The target is ribosomal large subunit pseudouridine synthase D from Saccharospirillaceae, an enzyme that converts particular uridines in ribosomal RNA to pseudouridine. The site lies mainly near the N-terminus of the chain shown, where a strand, a loop and a short helix sit close together.

Target sequence: MEIDAVLEVEAGDPQIAIDFLLSNVNLSKTRLKDLMNKGGVWRVNLAGDRQRIRRAMTDIFVGEQIEIFYDEAILTAKPIIPELLHDAGQYSVWNKPAGMTLDGTDFGDTNSFCRALDFQFKPVRENFWISAIDYQSTGLVVLAHTRKAALAFSETFDPDGFHNAMVHYRADVGGETPEELAIVAPLDNQPAQTRIRKIRYDARPDRSVIDIWLVTGRPEQARRHLAGQGHPIVGDEVYGSADEDAMGLRLRAIELSFDCPVSGQNRYFTLVK

The starting design is a 77-residue minibinder: MEEIEHLIRKIERSIELHLKRIEKIIESGGGEKNKEEVKRALKSMIDQVKFLLKKLIEAIADYFGIPELKDLKDFLD

In silico complex, binder last:
């Protein structure tokens, strides 16, 4: 069962979120509370700002629109929990499983990385994303929780070339790649370089499994470089083909190293046995 | 009576909002993905109007004391 509706708060409507929703959609109070907690209910205020409503007793106002996105399969899906590998306070390193979005979708954010971070850290930490890290990938990710660490990481994962750092992806890509290739096409008119090595080619379904090393750290660099070579990463909805893949983006960070922005000591993480 | 008038306005507004959303989807020109969005929006409009119509039938039946009118909800299943 699926709902994808736009509602407007009118004079005479209840002005408490749960009471309004009960009057306007065919879902139980328990389901509506669960949906709000899981991020499937949004408010568009009179200024046009769109935000999730999480609490049943939230005040709403005449003229606002309430959007509701309900999908039973999404709402009842088992929790996906990322593995915290290292908490340094000013930054953290995680293993992100398949099926985890960064921010969620209109239908909810229970299985999102941002929600997992807010659940893990009390009090809630600020999150500073590192541009060279692709947070739509699975596997190893690092993020900063302070401005100081964020600035240090911007130097370590310098878009022009990493300093004492390494990001190593494994990916499924379309077609047969060369055994080795250095991709040097500019991105956003800036120099960029990605190195790849073929692990194997599978003729059915005509895909290669490859290793990828970022030499530079432009945003979405691996995805953009491989698509530009005619070998898009499987499951890439932005740079990939129209082929369907229910598994999501087949890009996994399997090794990560960098000098700790606090101590200077080199840190190394791997998901390879 | 106020409840009846309110429900009539809610039905009218729901149809208007969903039709505007469908129009925007068609204007975006997105091909196959737009087909699924239009289907979903149409279904959601129909389902919400059915829900509100059932409530309207209840309110009219209660206001005029005609409980047999509630049987009309069966046509909305």
């Amino acid at each position: 069962m699926e709902i994808d509706a736009v509602l407007e708060v009118e004079a005479g409507d209840p002005q408490i979120a749960i009471d309004f929703l009960l009057s306007n959609v065919n879902l139980s109070k328990t389901r509506l509370k669960d949906l709000m907690n899981k991020g499937g209910v949004w408010r568009v205020n009179l200024a046009g700002d769109r935000q999730r409503i999480r609490r049943a007793m939230t005040d709403i106002f005449v003229g606002e629109q309430i959007e509701i996105f309900y999908d039973e399969a999404i709402l009842t899906a088992k929790p996906i929990i990322p593995e915290l590998l290292h908490d340094a306070g000013q930054y953290s390193v995680w293993n992100k499983p398949a099926g985890m979005t960064l921010d969620g979708t209109d239908f909810g954010d229970t299985n999102s990385f941002c929600r997992a971070l807010d659940f893990q850290f009390k009090p809630v930490r600020e999150n500073f994303w590192i541009s060279a890290i692709d947070y739509q990938s699975t596997g190893l990710v690092v993020l900063a929780h302070t401005r100081k660490a964020a600035l240090a990481f911007s130097e370590t994962f310098d878009p022009d070339g990493f300093h004492n750092a390494m990001v190593h992806y494994r990916a499924d890509v379309g077609g047969e790649t060369p055994e080795e290739l250095a991709i040097v096409a500019p991105l956003d008119n800036q120099p960029a370089q990605t190195r790849i090595r073929k692990i194997r080619y599978d003729a059915r379904p005509d895909r290669s499994v490859i290793d990828i090393w970022l030499v530079t750290g432009r945003p979405e660099q691996a995805r953009r470089h491989l698509a530009g070579q005619g070998h898009p990463i499987v499951g890439d909805e932005v740079y990939g083909s129209a082929d369907e893949d229910a598994m999501g983006l087949r890009l996994r960070a399997i090794e990560l190293s960098f000098d700790c922005p606090v101590s200077g000591q080199n840190r190394y993480f791997t998901l390879v046995k | 009576m106020e409840e009846i008038e309110h429900l009539i306005r809610k039905i009218e507004r729901s149809i208007e909002l969903h039709l505007k959303r469908i129009e925007k989807i068609i204007e975006s020109g997105g091909g196959e993905k737009n087909k699924e969005e239009v289907k979903r929006a149409l279904k959601s409009m129909i389902d919400q109007v059915k829900f509100l119509l059932k409530k309207l039938i209840e309110a009219i039946a209660d206001y005029f004391g005609i409980p047999e009118l509630k049987d009309l909800k069966d046509f909305l299943d």

On the target, the strand alternates acidic and nonpolar residues from Glu2 to Glu8, the loop adds Glu10 and Asp13, and the helix ends at Ser23 and Asn24, just before Val25 and Asn26. The binder meets this surface with its first and second helices. All structures here are computed, and the effect of each replacement is inferred from them rather than measured. Each trial changes the template, meaning the best design so far, and is compared with it.

Trial 1 is K55L, and the predicted effect is negative. The binder's Lys55, on the second helix, only grazes the target's Ser23. With leucine there, the complex cannot be modelled with confidence, so there are no new contacts to read. Losing so faint a touch explains little, though a greasy side chain may be a poor match for this polar edge. The template keeps Lys55.

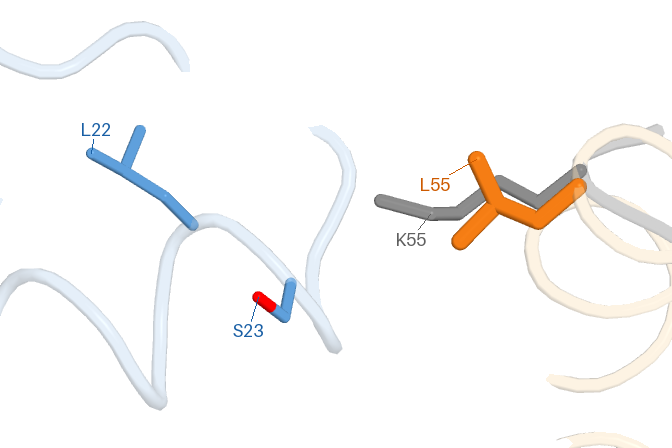
K55L is shown near the target's Leu22 and Ser23, with the old side chain in gray, the new one in orange and target residues in blue. These views use one predicted model apiece and draw its polar contacts as dashes; the discussion ignores those that don't recur across predictions.

Trial 2, K10L, makes predicted binding much weaker. From the first helix, the binder's Lys10 hydrogen-bonds to the backbone of the target's Glu8 and to Asn24, and it lies against Asp13, forming a salt bridge. Leucine has neither a charge nor a side-chain hydrogen-bond donor, which probably explains why the variant has no reliable placement on the target. The replacement is dropped.

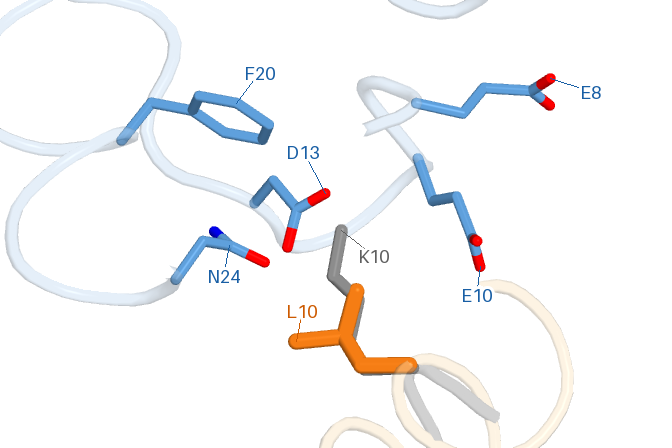
K10L is laid onto the earlier design's pose, with the target's Glu8, Glu10, Asp13, Phe20 and Asn24.

Trial 3 tries K10Y at the same position, and predicted affinity falls sharply. Again no dependable complex emerges. Tyrosine can donate a hydrogen bond, but it is neutral and its ring is rigid, so it is unlikely to reproduce the way a flexible lysine reaches Glu8, Asp13 and Asn24 on the target together. Lysine stays.

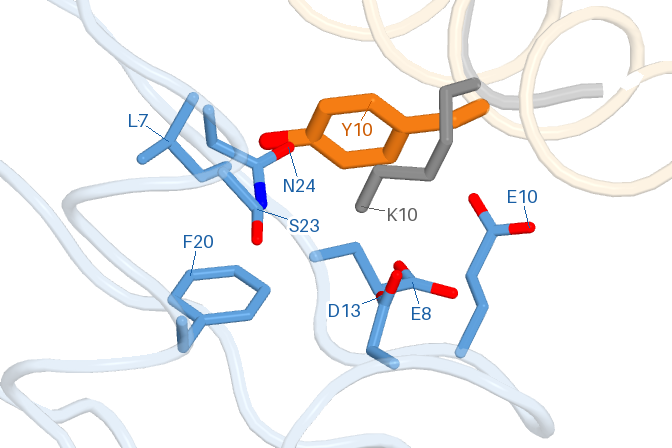
K10Y is laid onto the earlier design's pose, with target residues including Glu8, Asp13, Phe20 and Asn24.

With H18F in trial 4, predicted binding is improved. The binder's His18, on the first helix, rests against the target's Ala5, whereas the phenylalanine makes no consistent contact with the target. The binder's Arg21 also loses its packing against the target's Val6. The contacts therefore do not account for the gain, although a nonpolar ring might help the binder's own packing. Phe18 enters the template.

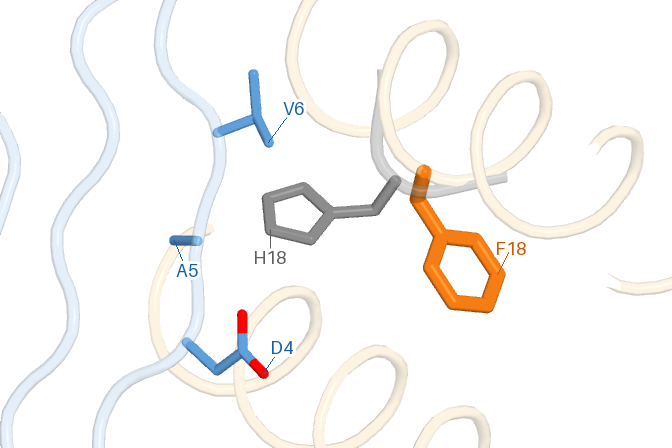
H18F is shown beside the target's Asp4, Ala5 and Val6.

Trial 5 is F51L, which leaves predicted binding essentially unchanged. The binder's Phe51, on the second helix, covers the target from Ser23 to Asn26, while the smaller leucine reaches only Asn24 and Val25. Elsewhere, the binder's Arg40 gains packing against the target's Asp4, and its Arg13 loses packing against the target's Glu10. Nonpolar cover over Asn24 and Val25 seems to be enough, with no need for a ring. The template retains Phe51.

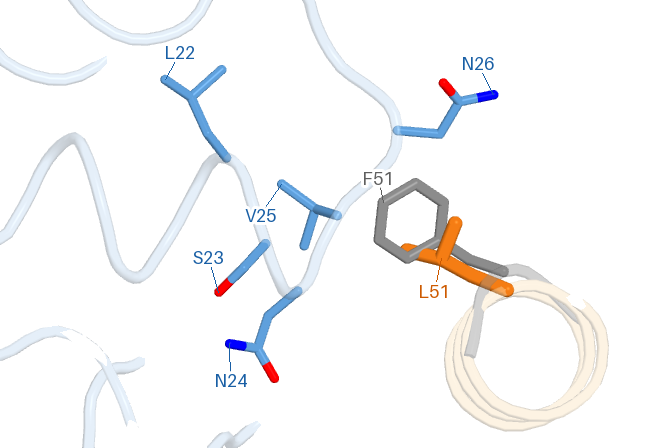
F51L is shown against the target's stretch from Leu22 to Asn26.

In trial 6, I4V, predicted affinity rises. Neither isoleucine nor valine at this position, early in the binder's first helix, has a lasting contact with the target. The only shift at the interface is that the binder's Arg40 packs against the target's Asp4 instead of Glu2. Any benefit of removing one carbon is presumably indirect, and its cause is unclear. Val4 is carried forward.

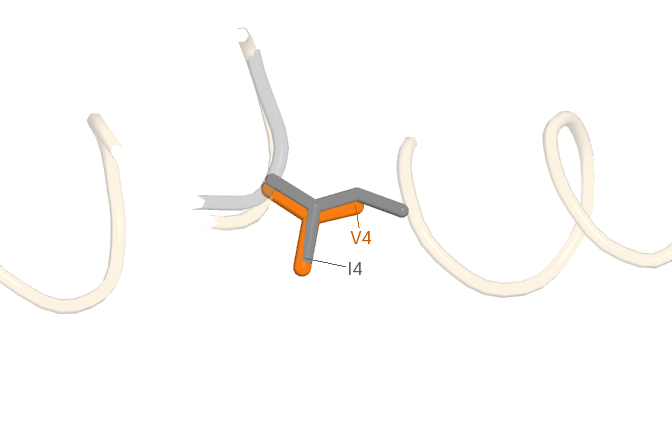
I4V is shown on the binder, with no target residue close enough to draw.

Trial 7 introduces Q48I, and predicted binding is stronger. The binder's Gln48, on the second helix, only brushes the target's Ala5, Leu7 and Asn24. Isoleucine settles against the target's Val25, and the binder's Arg40 regains its packing against the target's Glu2. A branched hydrocarbon is a likely better partner than a polar amide for this small hydrophobic patch. Ile48 joins the template.

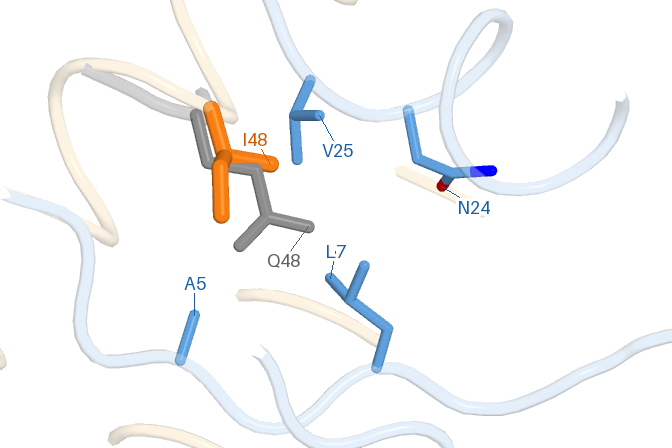
Q48I is shown with the target's Ala5, Leu7, Asn24 and Val25.

For E3K, in trial 8, the predicted effect is neutral. Position 3 of the binder, at the start of the first helix, holds no steady contact as either glutamate or lysine. A positive charge might seem attractive for an acidic site, but it apparently adds little this far from a partner. Glu3 remains.

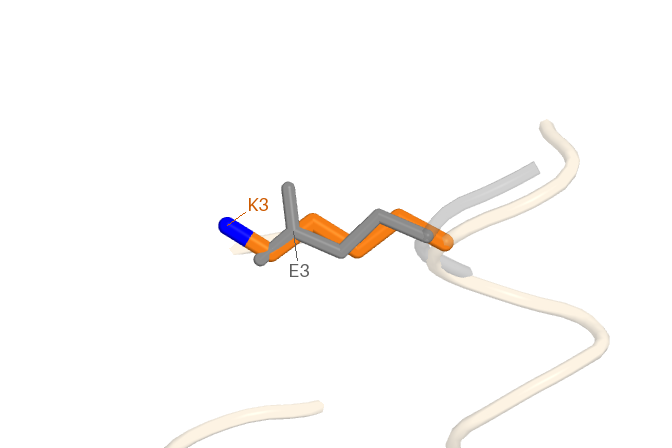
E3K is shown on the binder, with no target residue near enough to appear.

Trial 9 combines S14T, G31S and A41I, and predicted affinity increases. On the binder's first helix, Thr14 lightly touches the target's Leu7, where serine had no regular contact. Position 31, in a binder loop, stays clear of the target, and position 41, on the second helix, only skims the target's Asp4 both before and after.

Other contacts shift too. The binder's Phe18 now packs against the target's Ala5, and its Arg21 against Val6. The binder's Lys10 gains packing against the target's Asn24, but loses its hydrogen bond to that residue and its packing against Asp13. The helices may sit a little better on the strand, but no single replacement can be credited. All three go into the template.

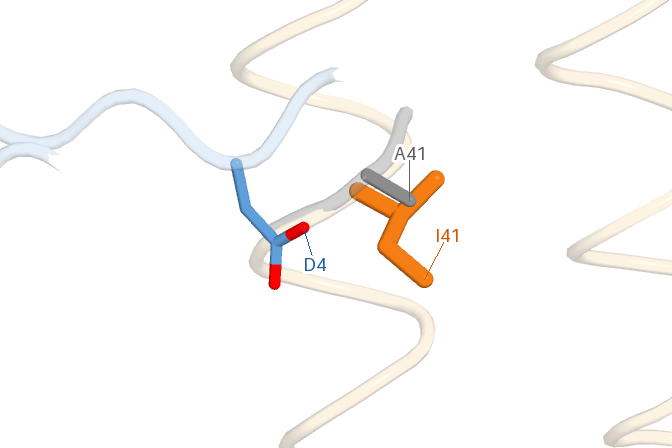
A41I, one of the three replacements, is shown near the target's Asp4.

Trial 10 is R13K, and predicted affinity holds about steady. The binder's Arg13, on the first helix, lies against the target's Glu8 and Glu10 and forms a salt bridge with Glu8. Lysine keeps both packing contacts but not the bridge. That particular ion pair thus seems dispensable, at least while a long, positive side chain remains beside the two glutamates. The template keeps arginine.

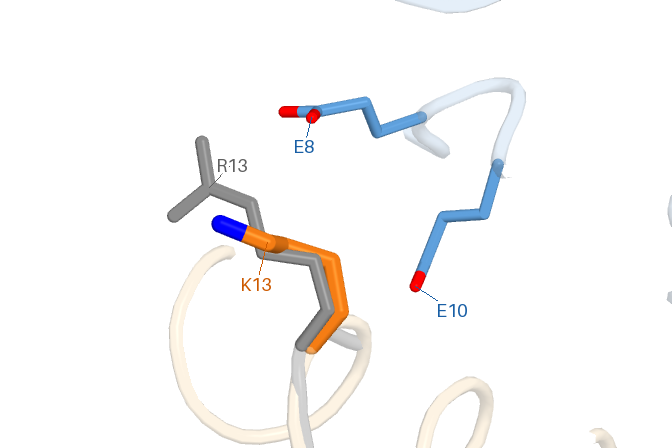
R13K is shown with the target's Glu8 and Glu10.

After E32Q in trial 11, predicted binding is effectively unchanged. The binder's position 32, on the second helix, has no persistent contact with the target as glutamate or as glutamine. Removing its charge evidently matters little, and the replacement is not kept.

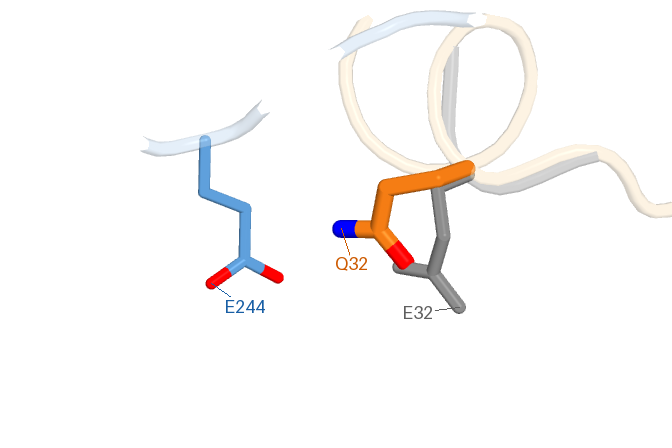
E32Q is shown with the target's Glu244.

Trial 12, I48Q, restores the starting residue, and predicted binding is reduced. In the current template, the binder's Ile48 packs against both Leu7 and Val25 of the target. Glutamine keeps the Val25 contact and adds a hydrogen bond to the backbone of the target's Asn24, but it loses Leu7. The binder's Arg21 also gains packing against the target's Asp4. The new contacts apparently do not make up for the lost hydrophobic fit, which agrees with trial 7. Ile48 stays.

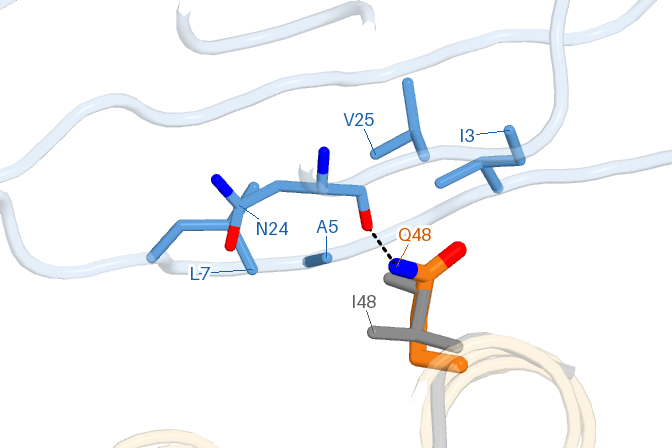
I48Q is shown among the target's Ile3, Ala5, Leu7, Asn24 and Val25.

Trial 13 makes the replacement K10E, and the predicted effect is strongly negative. The binder's Lys10 still has its hydrogen bond to the target's Glu8 backbone and its salt bridge to Asp13, and it packs against Glu10 and Asn24. With glutamate, the binder cannot be placed with any certainty. A negative charge would probably be repelled here, but neutral leucine and tyrosine also fare very badly, so the likely common cause is loss of the lysine's positively charged, hydrogen-bonding tip. Lysine is retained.

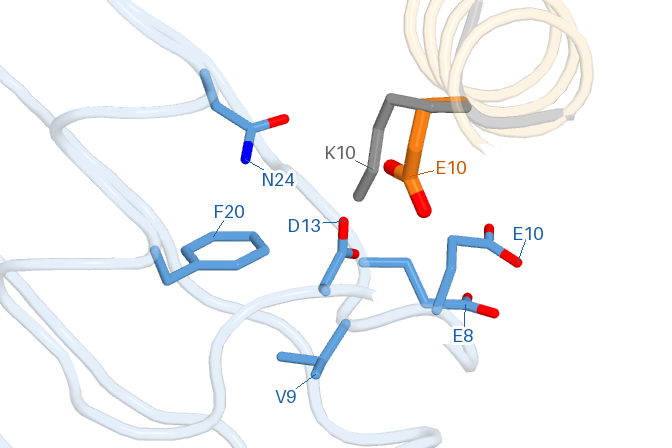
K10E is laid onto the earlier design's pose, with target residues including Glu8, Glu10, Asp13 and Asn24.

In trial 14, K55S, predicted affinity stays about level. The binder's Lys55 now hydrogen-bonds to the backbone of the target's Ser23, and serine gives that up without a steady contact of its own. Meanwhile, the binder's Lys10 recovers its packing against the target's Asp13 and its hydrogen bond to Asn24, and the binder's Phe51 extends to Ser23. These gains may offset the loss. Lysine is thus not essential here, and the setback in trial 1 may reflect leucine itself, although the templates differ. Lys55 remains.

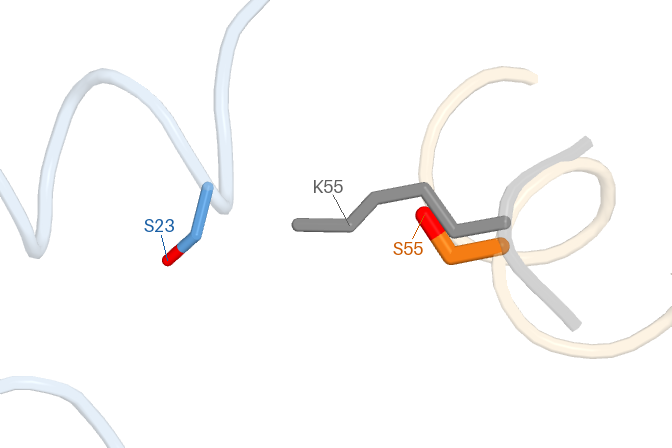
K55S is shown near the target's Ser23.

The best design overall is the one from trial 9, which carries I4V, S14T, H18F, G31S, A41I and Q48I. Its predicted binding is far stronger than that of the starting design, and its interface is modelled with confidence.

Final sequence: MEEVEHLIRKIERTIELFLKRIEKIIESGGSEKNKEEVKRILKSMIDIVKFLLKKLIEAIADYFGIPELKDLKDFLD

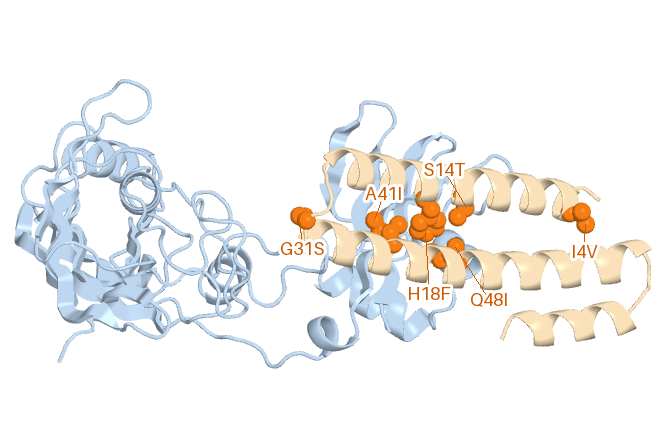
The whole final complex is shown with the target in pale blue, the binder in pale orange and the side chains that differ from the start as orange spheres.

The predictions favor a binder that answers this target's acidic residues with well-placed positive charges and covers its nonpolar patch with hydrophobic side chains. The clearest preference is for lysine at binder position 10, reaching the target's Glu8 backbone and Asp13. Binder position 13 accepts arginine or lysine beside the target's Glu8 and Glu10. The binder's Arg21, Arg40 and Ser44 engage the target's Asp4, its His6 meets Asp13, and its Leu17 lies against Leu7, though none of these five is varied.

On the nonpolar side, the predictions favor isoleucine at binder position 48, over the target's Leu7 and Val25, and accept phenylalanine or leucine at position 51, over Asn24 and Val25. They also prefer phenylalanine at position 18 and valine at position 4, for less evident reasons, and tolerate lysine or serine at position 55. What they disfavor is leucine, tyrosine or glutamate at position 10, leucine at position 55, and glutamine at position 48, even when it brings an extra hydrogen bond.